Engineer: The target is a sulfatase-modifying factor enzyme-like domain-containing protein from Pseudomonadota.

Target sequence: MQMITNFSIDRTEVTVEQYAKFVSATGYVTAAERRGGGLVFASGWEQKAGWVWSSPFGSPANPREPAVHLTFNDAVAYCAWAGKRLPTDEEWALAAYTEFRRSPPPPFKIGQTYPYPTGPTPDGANCFGDCGSVSVQDYSERLDRGRGPALAGTTAPGVNGLHDMGANVWEWTDGGGISEKRTRGGSWWYGAGRMRAADLATKPKQMAVVYIGFRCAKGAD

Starting minibinder: MDDELIVLLLYLALDDARDNKRSPKEQMRAFFHNVGMTEEEFKKFLEDNPGAREKYREFLAAAR

Here is the predicted structure of the unmutated complex.
Amino acid sequence: MQMITNFSIDRTEVTVEQYAKFVSATGYVTAAERRGGGLVFASGWEQKAGWVWSSPFGSPANPREPAVHLTFNDAVAYCAWAGKRLPTDEEWALAAYTEFRRSPPPPFKIGQTYPYPTGPTPDGANCFGDCGSVSVQDYSERLDRGRGPALAGTTAPGVNGLHDMGANVWEWTDGGGISEKRTRGGSWWYGAGRMRAADLATKPKQMAVVYIGFRCAKGAD
Amino acid sequence: MDDELIVLLLYLALDDARDNKRSPKEQMRAFFHNVGMTEEEFKKFLEDNPGAREKYREFLAAAR
């Protein structure tokens, strides 16, 4: 975890390997597993049987892929088991956009706020079309567009040394309303515009979809 | 297909159409095909799901 101000946040999105430890320890069953699969885009948005956190594109995931097809509550359950919680929207934004490290590497400067979690430009993120090129788990044969997620820790570290606060997968936060929760950062499915702080989109908290994952936070105790 | 799933699929179609520069008509055609719903059935669905109706109205207003 990375210390930000009075809280710490995970350096990467929670991986399939990490989520598998939770499932193995507790016998937890995700909403997508109970409902006949997660939501994916083929020739339109649809639910696909067997497309779940462990096989997000219909076959076993690489253990370092971000865990997806998880509702807000599925993410809350993992973070609680890990002795953590979801970040608030404010914590997520502070960690993603404002540099607090004492001696950050270029181009980052302590106290500076950036338009992207990657810094002055979106370059180096795993977004669709306008972030440059990064190494990914290429699922394009099963997708109408885009290629899929990058493995945890393989993209260039951004503001506060965090990976994939910009794009890769949307991340649940404990922000928004009762029935809809704020997601942050964008994903491999969307362009750079969704990486910006002004993107305040919310999603139904029961949504389990191929491009939404999460990371955990912990208060300074 | 139950109404809760249809609401989620509609939500995704409307969000995707706005941001991925696909035409609103293309996204709605795909949605209707995938859920197996006519426009008449969709109007009834929106009457029964006021939250979805509000999201659809917002989408139409923004698409103009």
């Amino acid at each position: 975890m990375q210390m930000i101000t009075n809280f710490s946040i995970d350096r990467t999105e929670v991986t399939v390997e990490q989520y598998a430890k939770f499932v193995s320890a507790t016998g937890y069953v995700t909403a997508a597993e109970r409902r006949g699969g997660g939501l994916v885009f083929a020739s339109g948005w649809e639910q696909k049987a067997g497309w779940v956190w462990s096989s997000p594109f219909g076959s076993p995931a690489n253990p370092r892929e971000p865990a997806v097809h998880l509702t807000f509550n599925d993410a809350v359950a993992y973070c609680a088991w890990a002795g953590k919680r979801l970040p608030t929207d404010e914590e997520w934004a502070l960690a993603a956009y404002t540099e607090f490290r004492r001696s950050p590497p270029p181009p980052f400067k302590i106290g500076q706020t950036y338009p992207y979690p990657t810094g002055p430009t979106p370059d180096g993120a795993n977004c669709f079309g306008d972030c440059g090129s990064v190494s990914v788990q290429d699922y394009s044969e099963r997708l109408d567009r885009g290629r899929g997620p990058a493995l945890a820790g393989t993209t260039a570290p951004g503001v506060n040394g965090l990976h994939d606060m910009g794009a890769n997968v949307w991340e649940w936060t404990d922000g928004g309303g009762i029935s809809e929760k704020r997601t942050r950062g964008g994903s491999w499915w969307y362009g750079a515009g969704r990486m910006r702080a002004a993107d305040l989109a919310t999603k139904p908290k029961q949504m389990a979809v191929v491009y939404i994952g999460f990371r955990c936070a912990k208060g300074a105790d | 297909m139950d109404d809760e799933l249809i609401v989620l699929l509609l939500y995704l179609a409307l969000d995707d159409a706005r941001d991925n520069k696909r035409s609103p008509k293309e996204q709605m055609r795909a949605f209707f095909h995938n859920v197996g719903m006519t426009e008449e059935e969709f109007k009834k669905f929106l009457e029964d799901n006021p939250g979805a109706r509000e999201k659809y109205r917002e989408f139409l207003a923004a698409a103009r």

Analyst: All structures and outcomes here come from computation, not from experimental measurement.

Engineer: What does p.Leu9Asp do in the binder's first helix?

Analyst: It ranks far lower than the start. Leu9 rests against the target's Trp45 and Glu46, whereas the mutant has no reliable placement. Aspartate probably suffers from both losing hydrophobic contact and putting a negative charge beside Glu46.

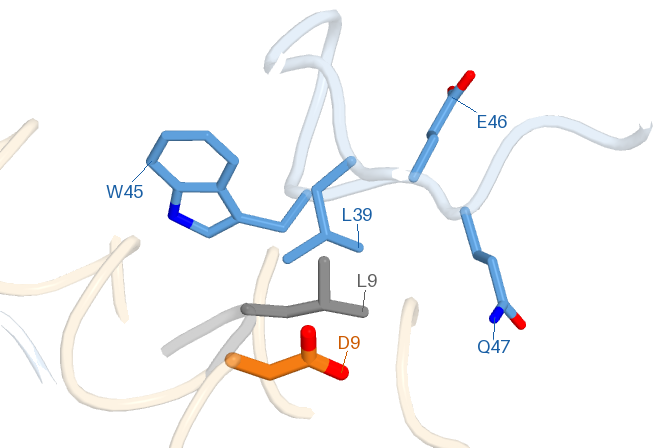
The p.Leu9Asp edit near target Leu39, Trp45, Glu46 and Gln47, with the old side chain gray, the new one orange and target residues blue. These views use one predicted model apiece and draw its polar contacts as dashes; some don't hold up in repeat predictions, and the text doesn't count them.

Engineer: How about p.Leu5Glu/p.Leu9Glu/p.Tyr11Phe/p.Lys55Phe?

Analyst: Predicted affinity is much lower, and the docking is uncertain. Originally, Leu5 touches target Gln47, Tyr11 lies on target Pro204 and Met207, and Lys55 pairs with target Glu180. Another acid at position 9 is a suspect, but the edits cannot be separated.

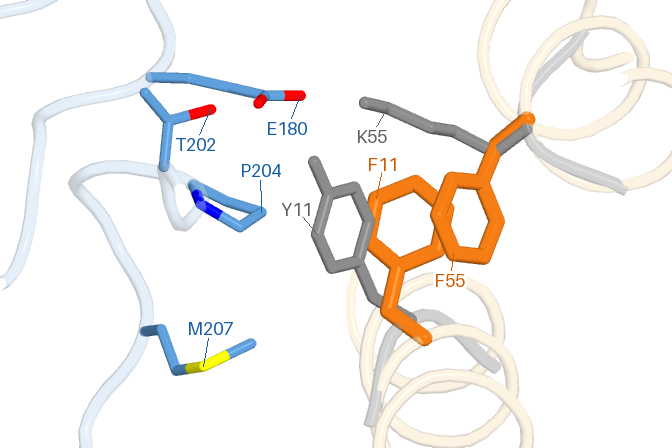
The p.Tyr11Phe/p.Lys55Phe edits overlaid on the earlier pose, near target Glu180, Pro204 and Met207.

Engineer: And p.Leu5Phe/p.Gln27Trp?

Analyst: That is far inferior by the score, with no dependable pose. Leu5 meets target Gln47, while Gln27 in the second helix only grazes target Phe41. Either larger ring might be hard to accommodate.

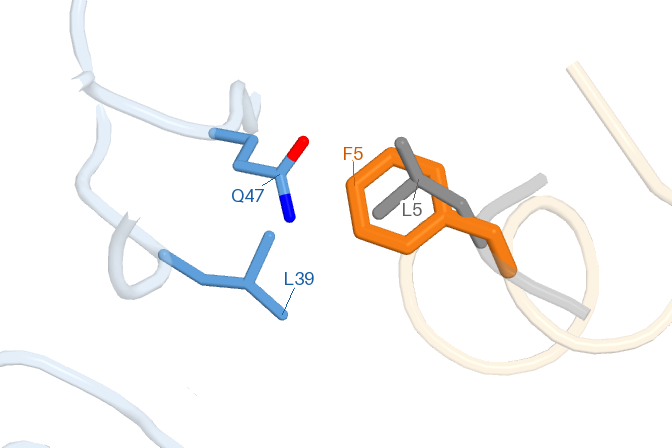
The p.Leu5Phe edit beside target Leu39 and Gln47.

Engineer: What happens with p.Val7Ile/p.Leu9Phe?

Analyst: It ranks higher and becomes the running best. Phe9 keeps leucine's contacts with target Trp45 and Glu46 and also reaches Leu39, while position 7 stays clear of the target. Fuller coverage of this hydrophobic patch plausibly outweighs the loss of the Leu5 and Lys55 contacts, though neither edit appears alone.

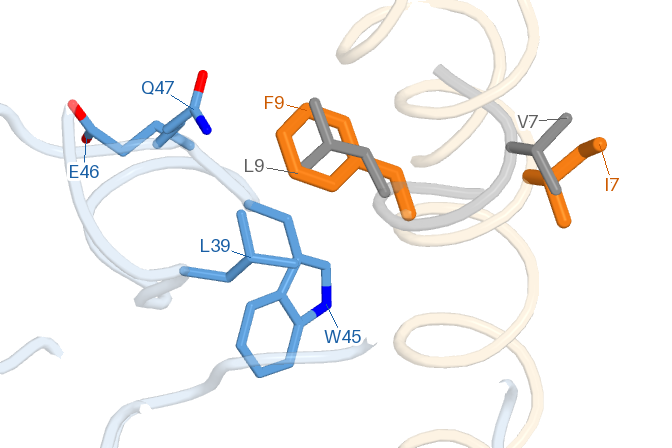
The p.Val7Ile/p.Leu9Phe edits, with target Leu39, Trp45, Glu46 and Gln47.

Engineer: With those in place, what about p.Asn34Ile?

Analyst: It is computed to be strongly unfavorable, and the binder has no settled position. Asn34, in the second helix, touches target Gly44 and hydrogen-bonds to the backbone of target Trp45. Isoleucine's side chain cannot make that bond, which may explain the drop.

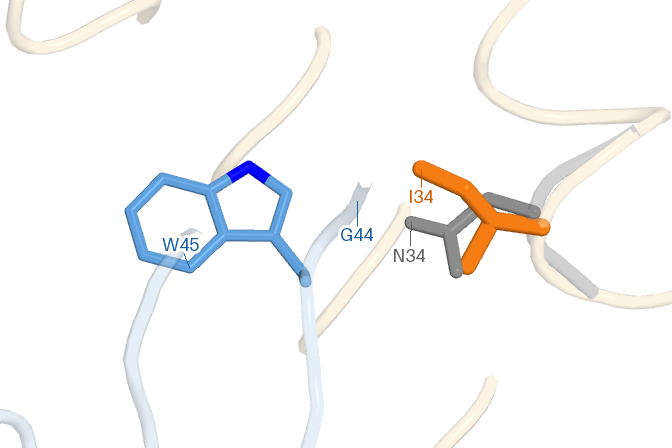
The p.Asn34Ile edit overlaid on the earlier pose, beside target Gly44 and Trp45.

Engineer: How does p.Glu4Asp/p.Phe9Leu/p.Asp15Ser/p.Arg18Glu fare?

Analyst: It ranks much worse than the running best. Leu9 no longer reaches target Leu39. Ser15 gives up aspartate's hydrogen bond to target Tyr190 and its salt bridges to Arg194 and Lys203. Glu18 loses arginine's packing on target Arg194 and its pairing with Asp199, and position 4 slips off target Gln206. Any of these losses could contribute.

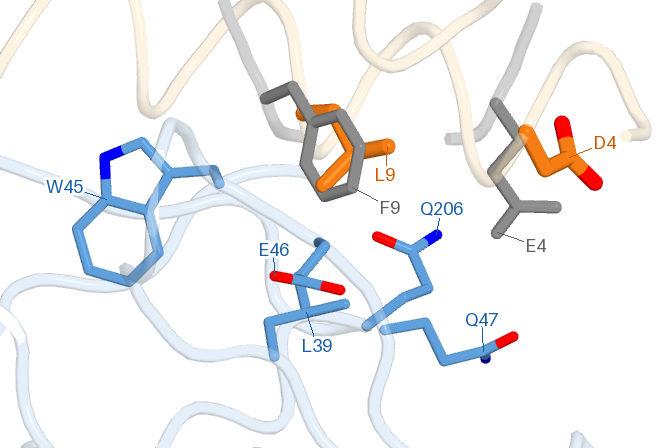
The p.Glu4Asp/p.Phe9Leu edits, with target Leu39, Trp45, Glu46 and Gln206.

Engineer: What about p.Ala13Asn/p.Lys21Val?

Analyst: Predicted affinity is higher, so both edits carry forward. Position 13 just brushes target Trp45 either way. In the binder's loop, Lys21 has no stable contact, but Val21 settles against target Arg145 and Tyr190, perhaps helped by removing a positive charge near arginine. Binder Asp16 also gains a hydrogen bond to target Trp45 while losing its pairing with Arg145, and Asp15 loses its bond to Tyr190.

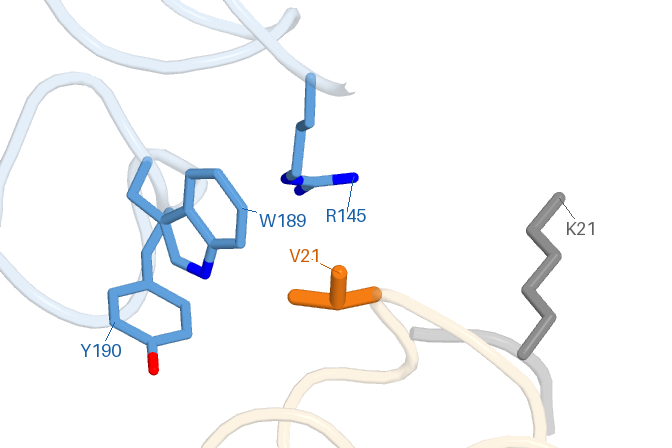
The p.Lys21Val edit near target Arg145, Trp189 and Tyr190, with the old binder overlaid on the new pose.

Engineer: And p.Asn34Arg?

Analyst: This mutant is superior by the score and takes over as the running best. Asn34 by now bonds to the backbone of target Gly44, whereas Arg34 bonds to that of Trp45 and lies against Glu46. A long, positive hydrogen-bond donor seems to suit exposed backbone beside an acid.

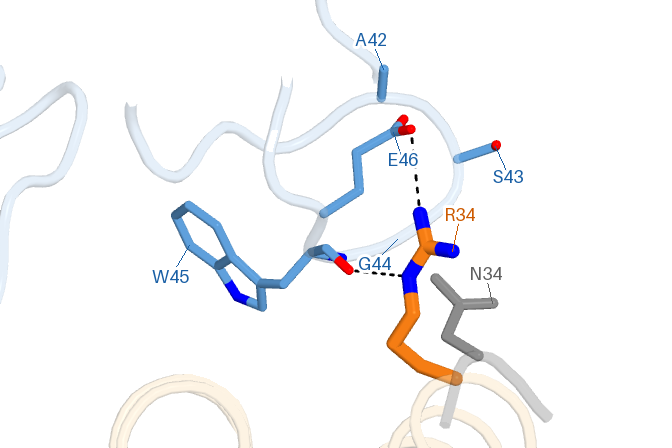
The p.Asn34Arg edit alongside target Gly44, Trp45 and Glu46.

Engineer: What comes of p.Leu8Phe/p.Tyr11Lys/p.Asp16Gln/p.Lys55Pro?

Analyst: It ranks far lower, without a trustworthy pose. In the running best, Leu8 lies on target Leu39, Pro204 and Met207, Tyr11 hydrogen-bonds to target Glu180, and Asp16 bonds to target Trp45, Trp189 and Tyr190. Glutamine may disrupt that network, and although Lys55 makes no contact, proline could distort the fourth helix.

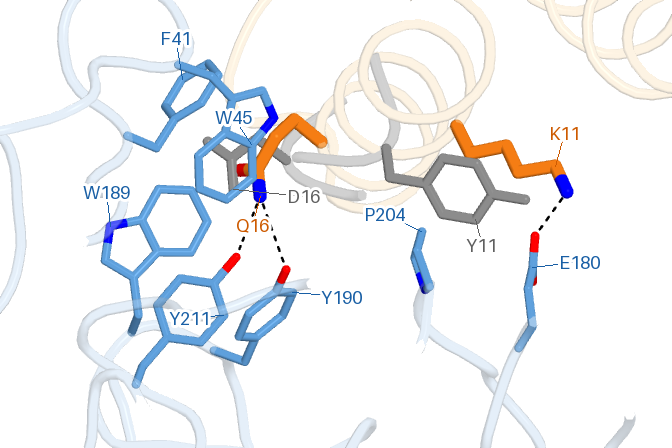
The p.Tyr11Lys/p.Asp16Gln edits, with target Trp45, Glu180, Trp189, Tyr190 and Pro204.

Engineer: What does p.Gly51Val do?

Analyst: The ranking is essentially unchanged, and the edit is not kept. Neither residue at this fourth-helix position steadily touches the target. Binder Asp15 and Asp19 gain salt bridges to target Lys203 and Arg145, respectively, with no evident benefit.

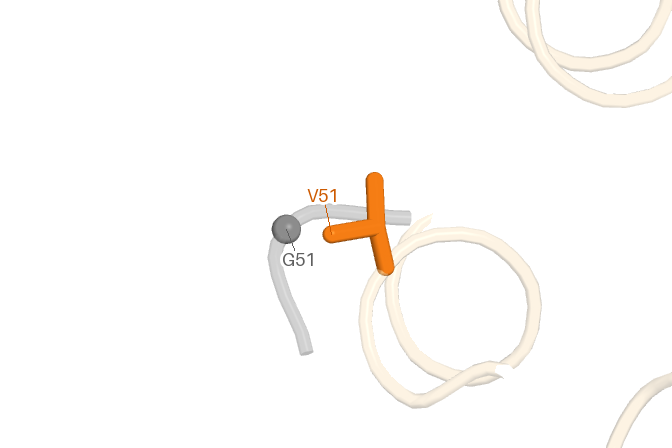
The p.Gly51Val edit, with no target residue close enough to draw.

Engineer: And p.Glu4Asp alone?

Analyst: Predicted affinity falls sharply, and the placement becomes unreliable. Glu4, early in the first helix, hydrogen-bonds to target Gln206 and packs against it. The shorter aspartate may not reach in this setting, though that hardly accounts for so large a drop.

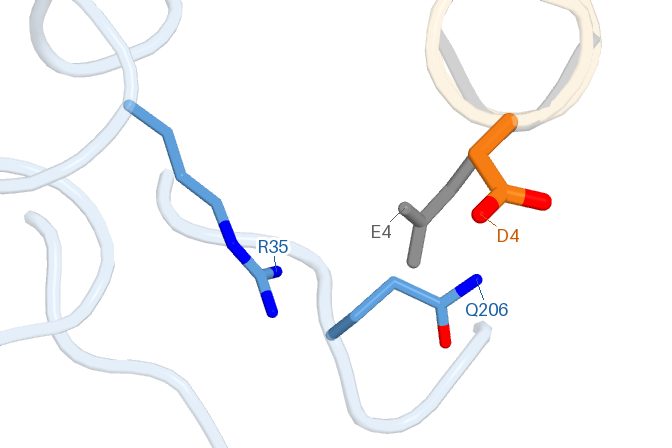
The p.Glu4Asp edit overlaid on the earlier pose, near target Arg35 and Gln206.

Engineer: How about p.Arg64Gln?

Analyst: It ranks about level, so the running best stands. This residue at the binder's C terminus makes no lasting target contact in either form, so its charge seems to matter little.

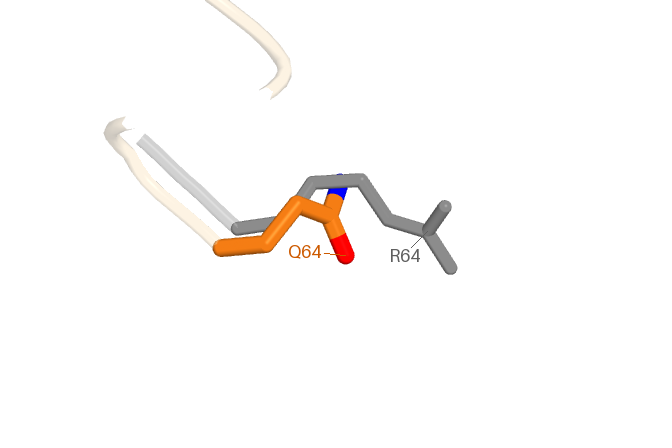
The p.Arg64Gln edit, with no target residue within drawing range.

Engineer: What about p.Leu5Asn/p.Asp16Glu/p.Arg18Leu/p.Arg34Lys?

Analyst: The combination is computed to be very unfavorable and has no clear docking position. It alters Leu5 against target Gln47, Arg18 against target Arg194, and the hydrogen-bonding Asp16 and Arg34. Glutamate and lysine preserve charge but change reach and geometry, which may matter, though no single edit can be blamed.

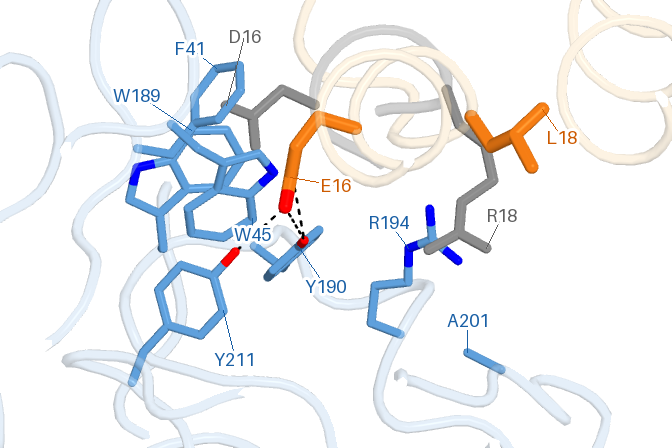
The p.Asp16Glu/p.Arg18Leu edits among target Trp45, Trp189, Tyr190 and Arg194.

Engineer: And p.Phe9Tyr/p.Tyr11Asn/p.Asp19Thr/p.Arg22Leu?

Analyst: It ranks far worse, again with an uncertain pose. Tyr9 adds a hydroxyl at the hydrophobic patch, and Asn11 removes the ring lying on target Glu180 and Pro204. Thr19 and Leu22 lack the charges that pair with target Arg194 and Asp144, respectively. Each is a plausible cost.

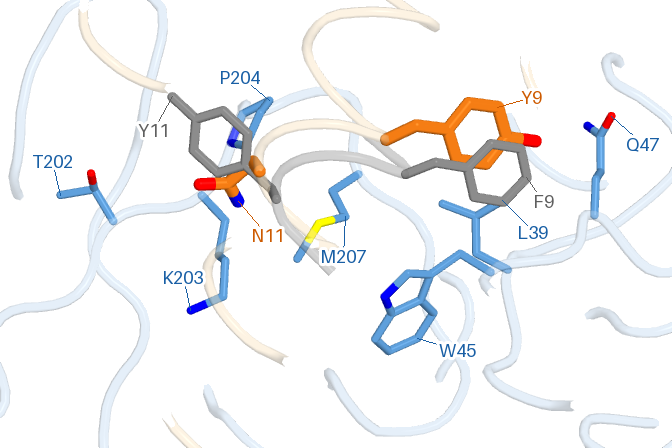
The p.Phe9Tyr/p.Tyr11Asn edits near target Leu39, Trp45, Pro204 and Met207.

Engineer: What happens with p.Glu4Asp/p.Leu8Asp/p.Arg29Gln/p.Gly51Val?

Analyst: It ranks better, and all four edits enter the running best. Asp8 keeps leucine's contacts with target Leu39 and Met207 and trades Pro204 for a hydrogen bond to Gln206. Binder Ile7 now covers Pro204. Asp4 holds target Gln206 through a backbone hydrogen bond, Val51 meets target Glu180, and position 29 stays out of contact.

Engineer: How does that square with the single edits?

Analyst: Alone, p.Glu4Asp is strongly unfavorable in the predictions and p.Gly51Val is neutral, so context matters. Asp8 may compensate at target Gln206, but no mutant isolates it.

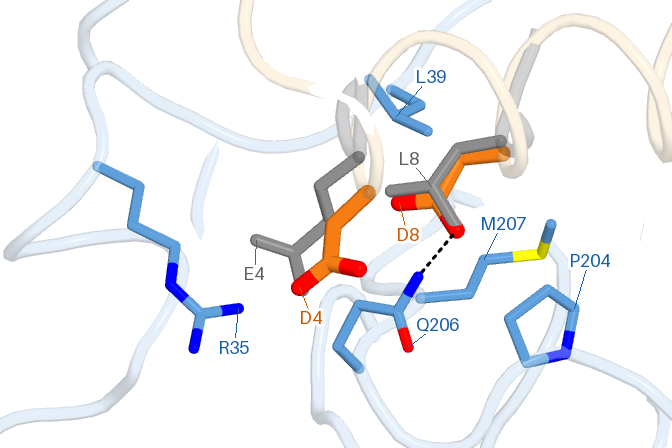
The p.Glu4Asp/p.Leu8Asp edits, with target Leu39, Pro204, Gln206 and Met207.

Engineer: From there, what does p.Asp19Gly/p.Arg22Met do?

Analyst: It is markedly inferior by the score. Asp19 packs against target Tyr190 and forms a salt bridge with Arg194, whereas glycine scarcely touches Arg194 and may loosen the first helix. Met22 retains arginine's contact with target Phe41, so position 19 is the likelier cause.

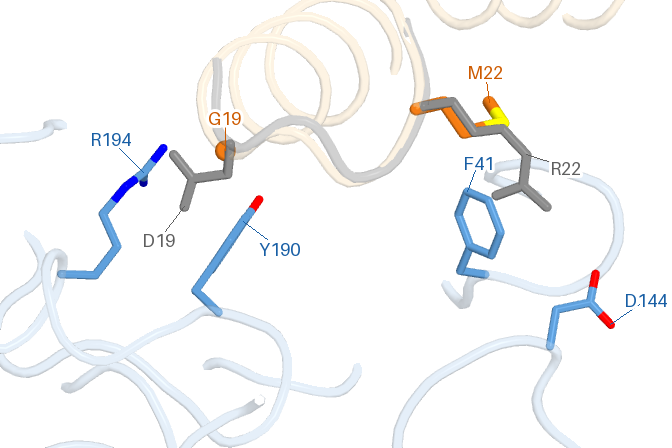
The p.Asp19Gly/p.Arg22Met edits near target Phe41, Asp144, Tyr190 and Arg194.

Engineer: How about p.Asp8Tyr/p.Arg34Tyr?

Analyst: Predicted affinity is about the same, and neither edit is kept. Tyr8 adds packing on target Pro204 but lacks the hydrogen bond to Gln206, and binder Asp4 and Ile7 lose their contacts. Tyr34 still lies on target Glu46 and bonds to the backbone of Gln47 instead of Trp45. Gains and losses may cancel.

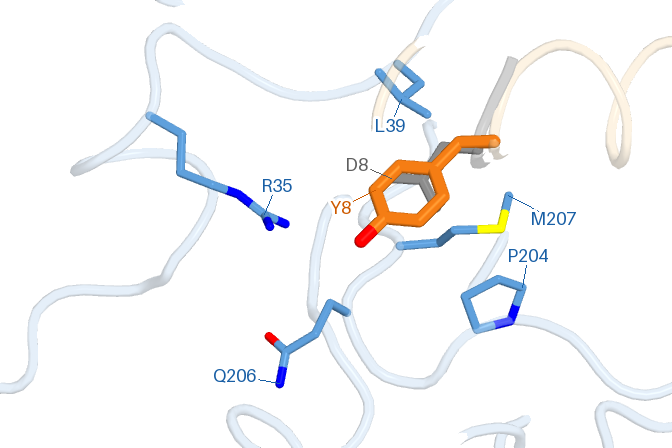
The p.Asp8Tyr edit beside target Leu39, Pro204, Gln206 and Met207.

Engineer: And p.Asp4Glu/p.Arg22Glu?

Analyst: That ranks lower. Glu4 keeps the contacts with target Gln206 and adds a salt bridge to Arg35, but Glu22 loses arginine's packing on target Phe41. The loss in the loop probably outweighs the new charge pair.

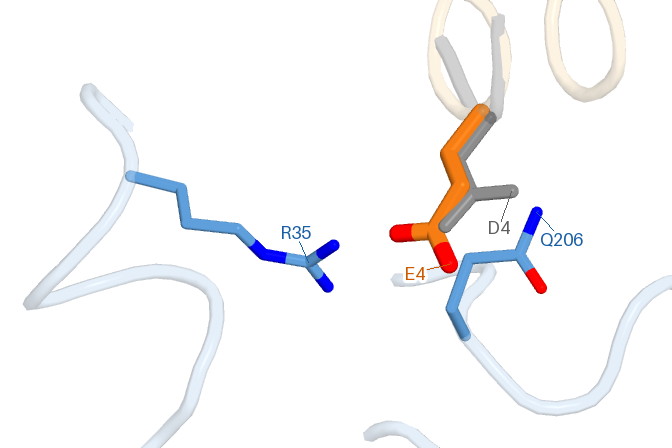
The p.Asp4Glu edit with target Arg35 and Gln206.

Engineer: Which design comes out best overall?

Analyst: The one reached with p.Glu4Asp/p.Leu8Asp/p.Arg29Gln/p.Gly51Val, which also carries Ile7, Phe9, Asn13, Val21 and Arg34. It ranks far higher than the start and has a confidently predicted interface.

Final sequence: MDDDLIIDFLYLNLDDARDNVRSPKEQMQAFFHRVGMTEEEFKKFLEDNPVAREKYREFLAAAR

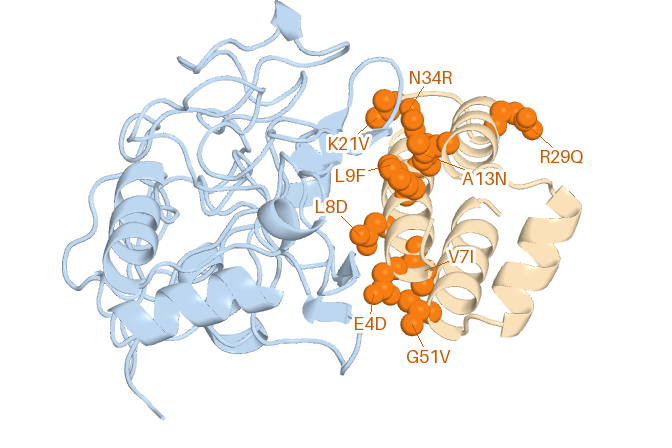
The final complex, with the target pale blue, the binder pale orange and side chains that differ from the start as orange spheres.

Engineer: So what does this target want from a binder?

Analyst: The predictions favor a helix with hydrophobic side chains over target Leu39, Trp45 and Met207, supplied by Phe9 and the never-edited Leu12. Around them, they favor Asp16 bonding to target Trp45, Trp189 and Tyr190, Asp19 pairing with target Arg194, and Tyr11 spanning target Glu180 and Pro204, though the evidence for those comes from combined edits. Binder positions 4 and 8 do well engaging target Gln206, with 8 accepting aspartate or tyrosine in the combinations tried. Beyond that helix, the predictions favor valine at 21 near target Arg145, a long side chain at 22 on target Phe41, and a hydrogen-bond donor such as arginine at 34. They disfavor acids at 9, isoleucine at 34, mutants that strip the charge from 19, and shortening Glu4 on its own.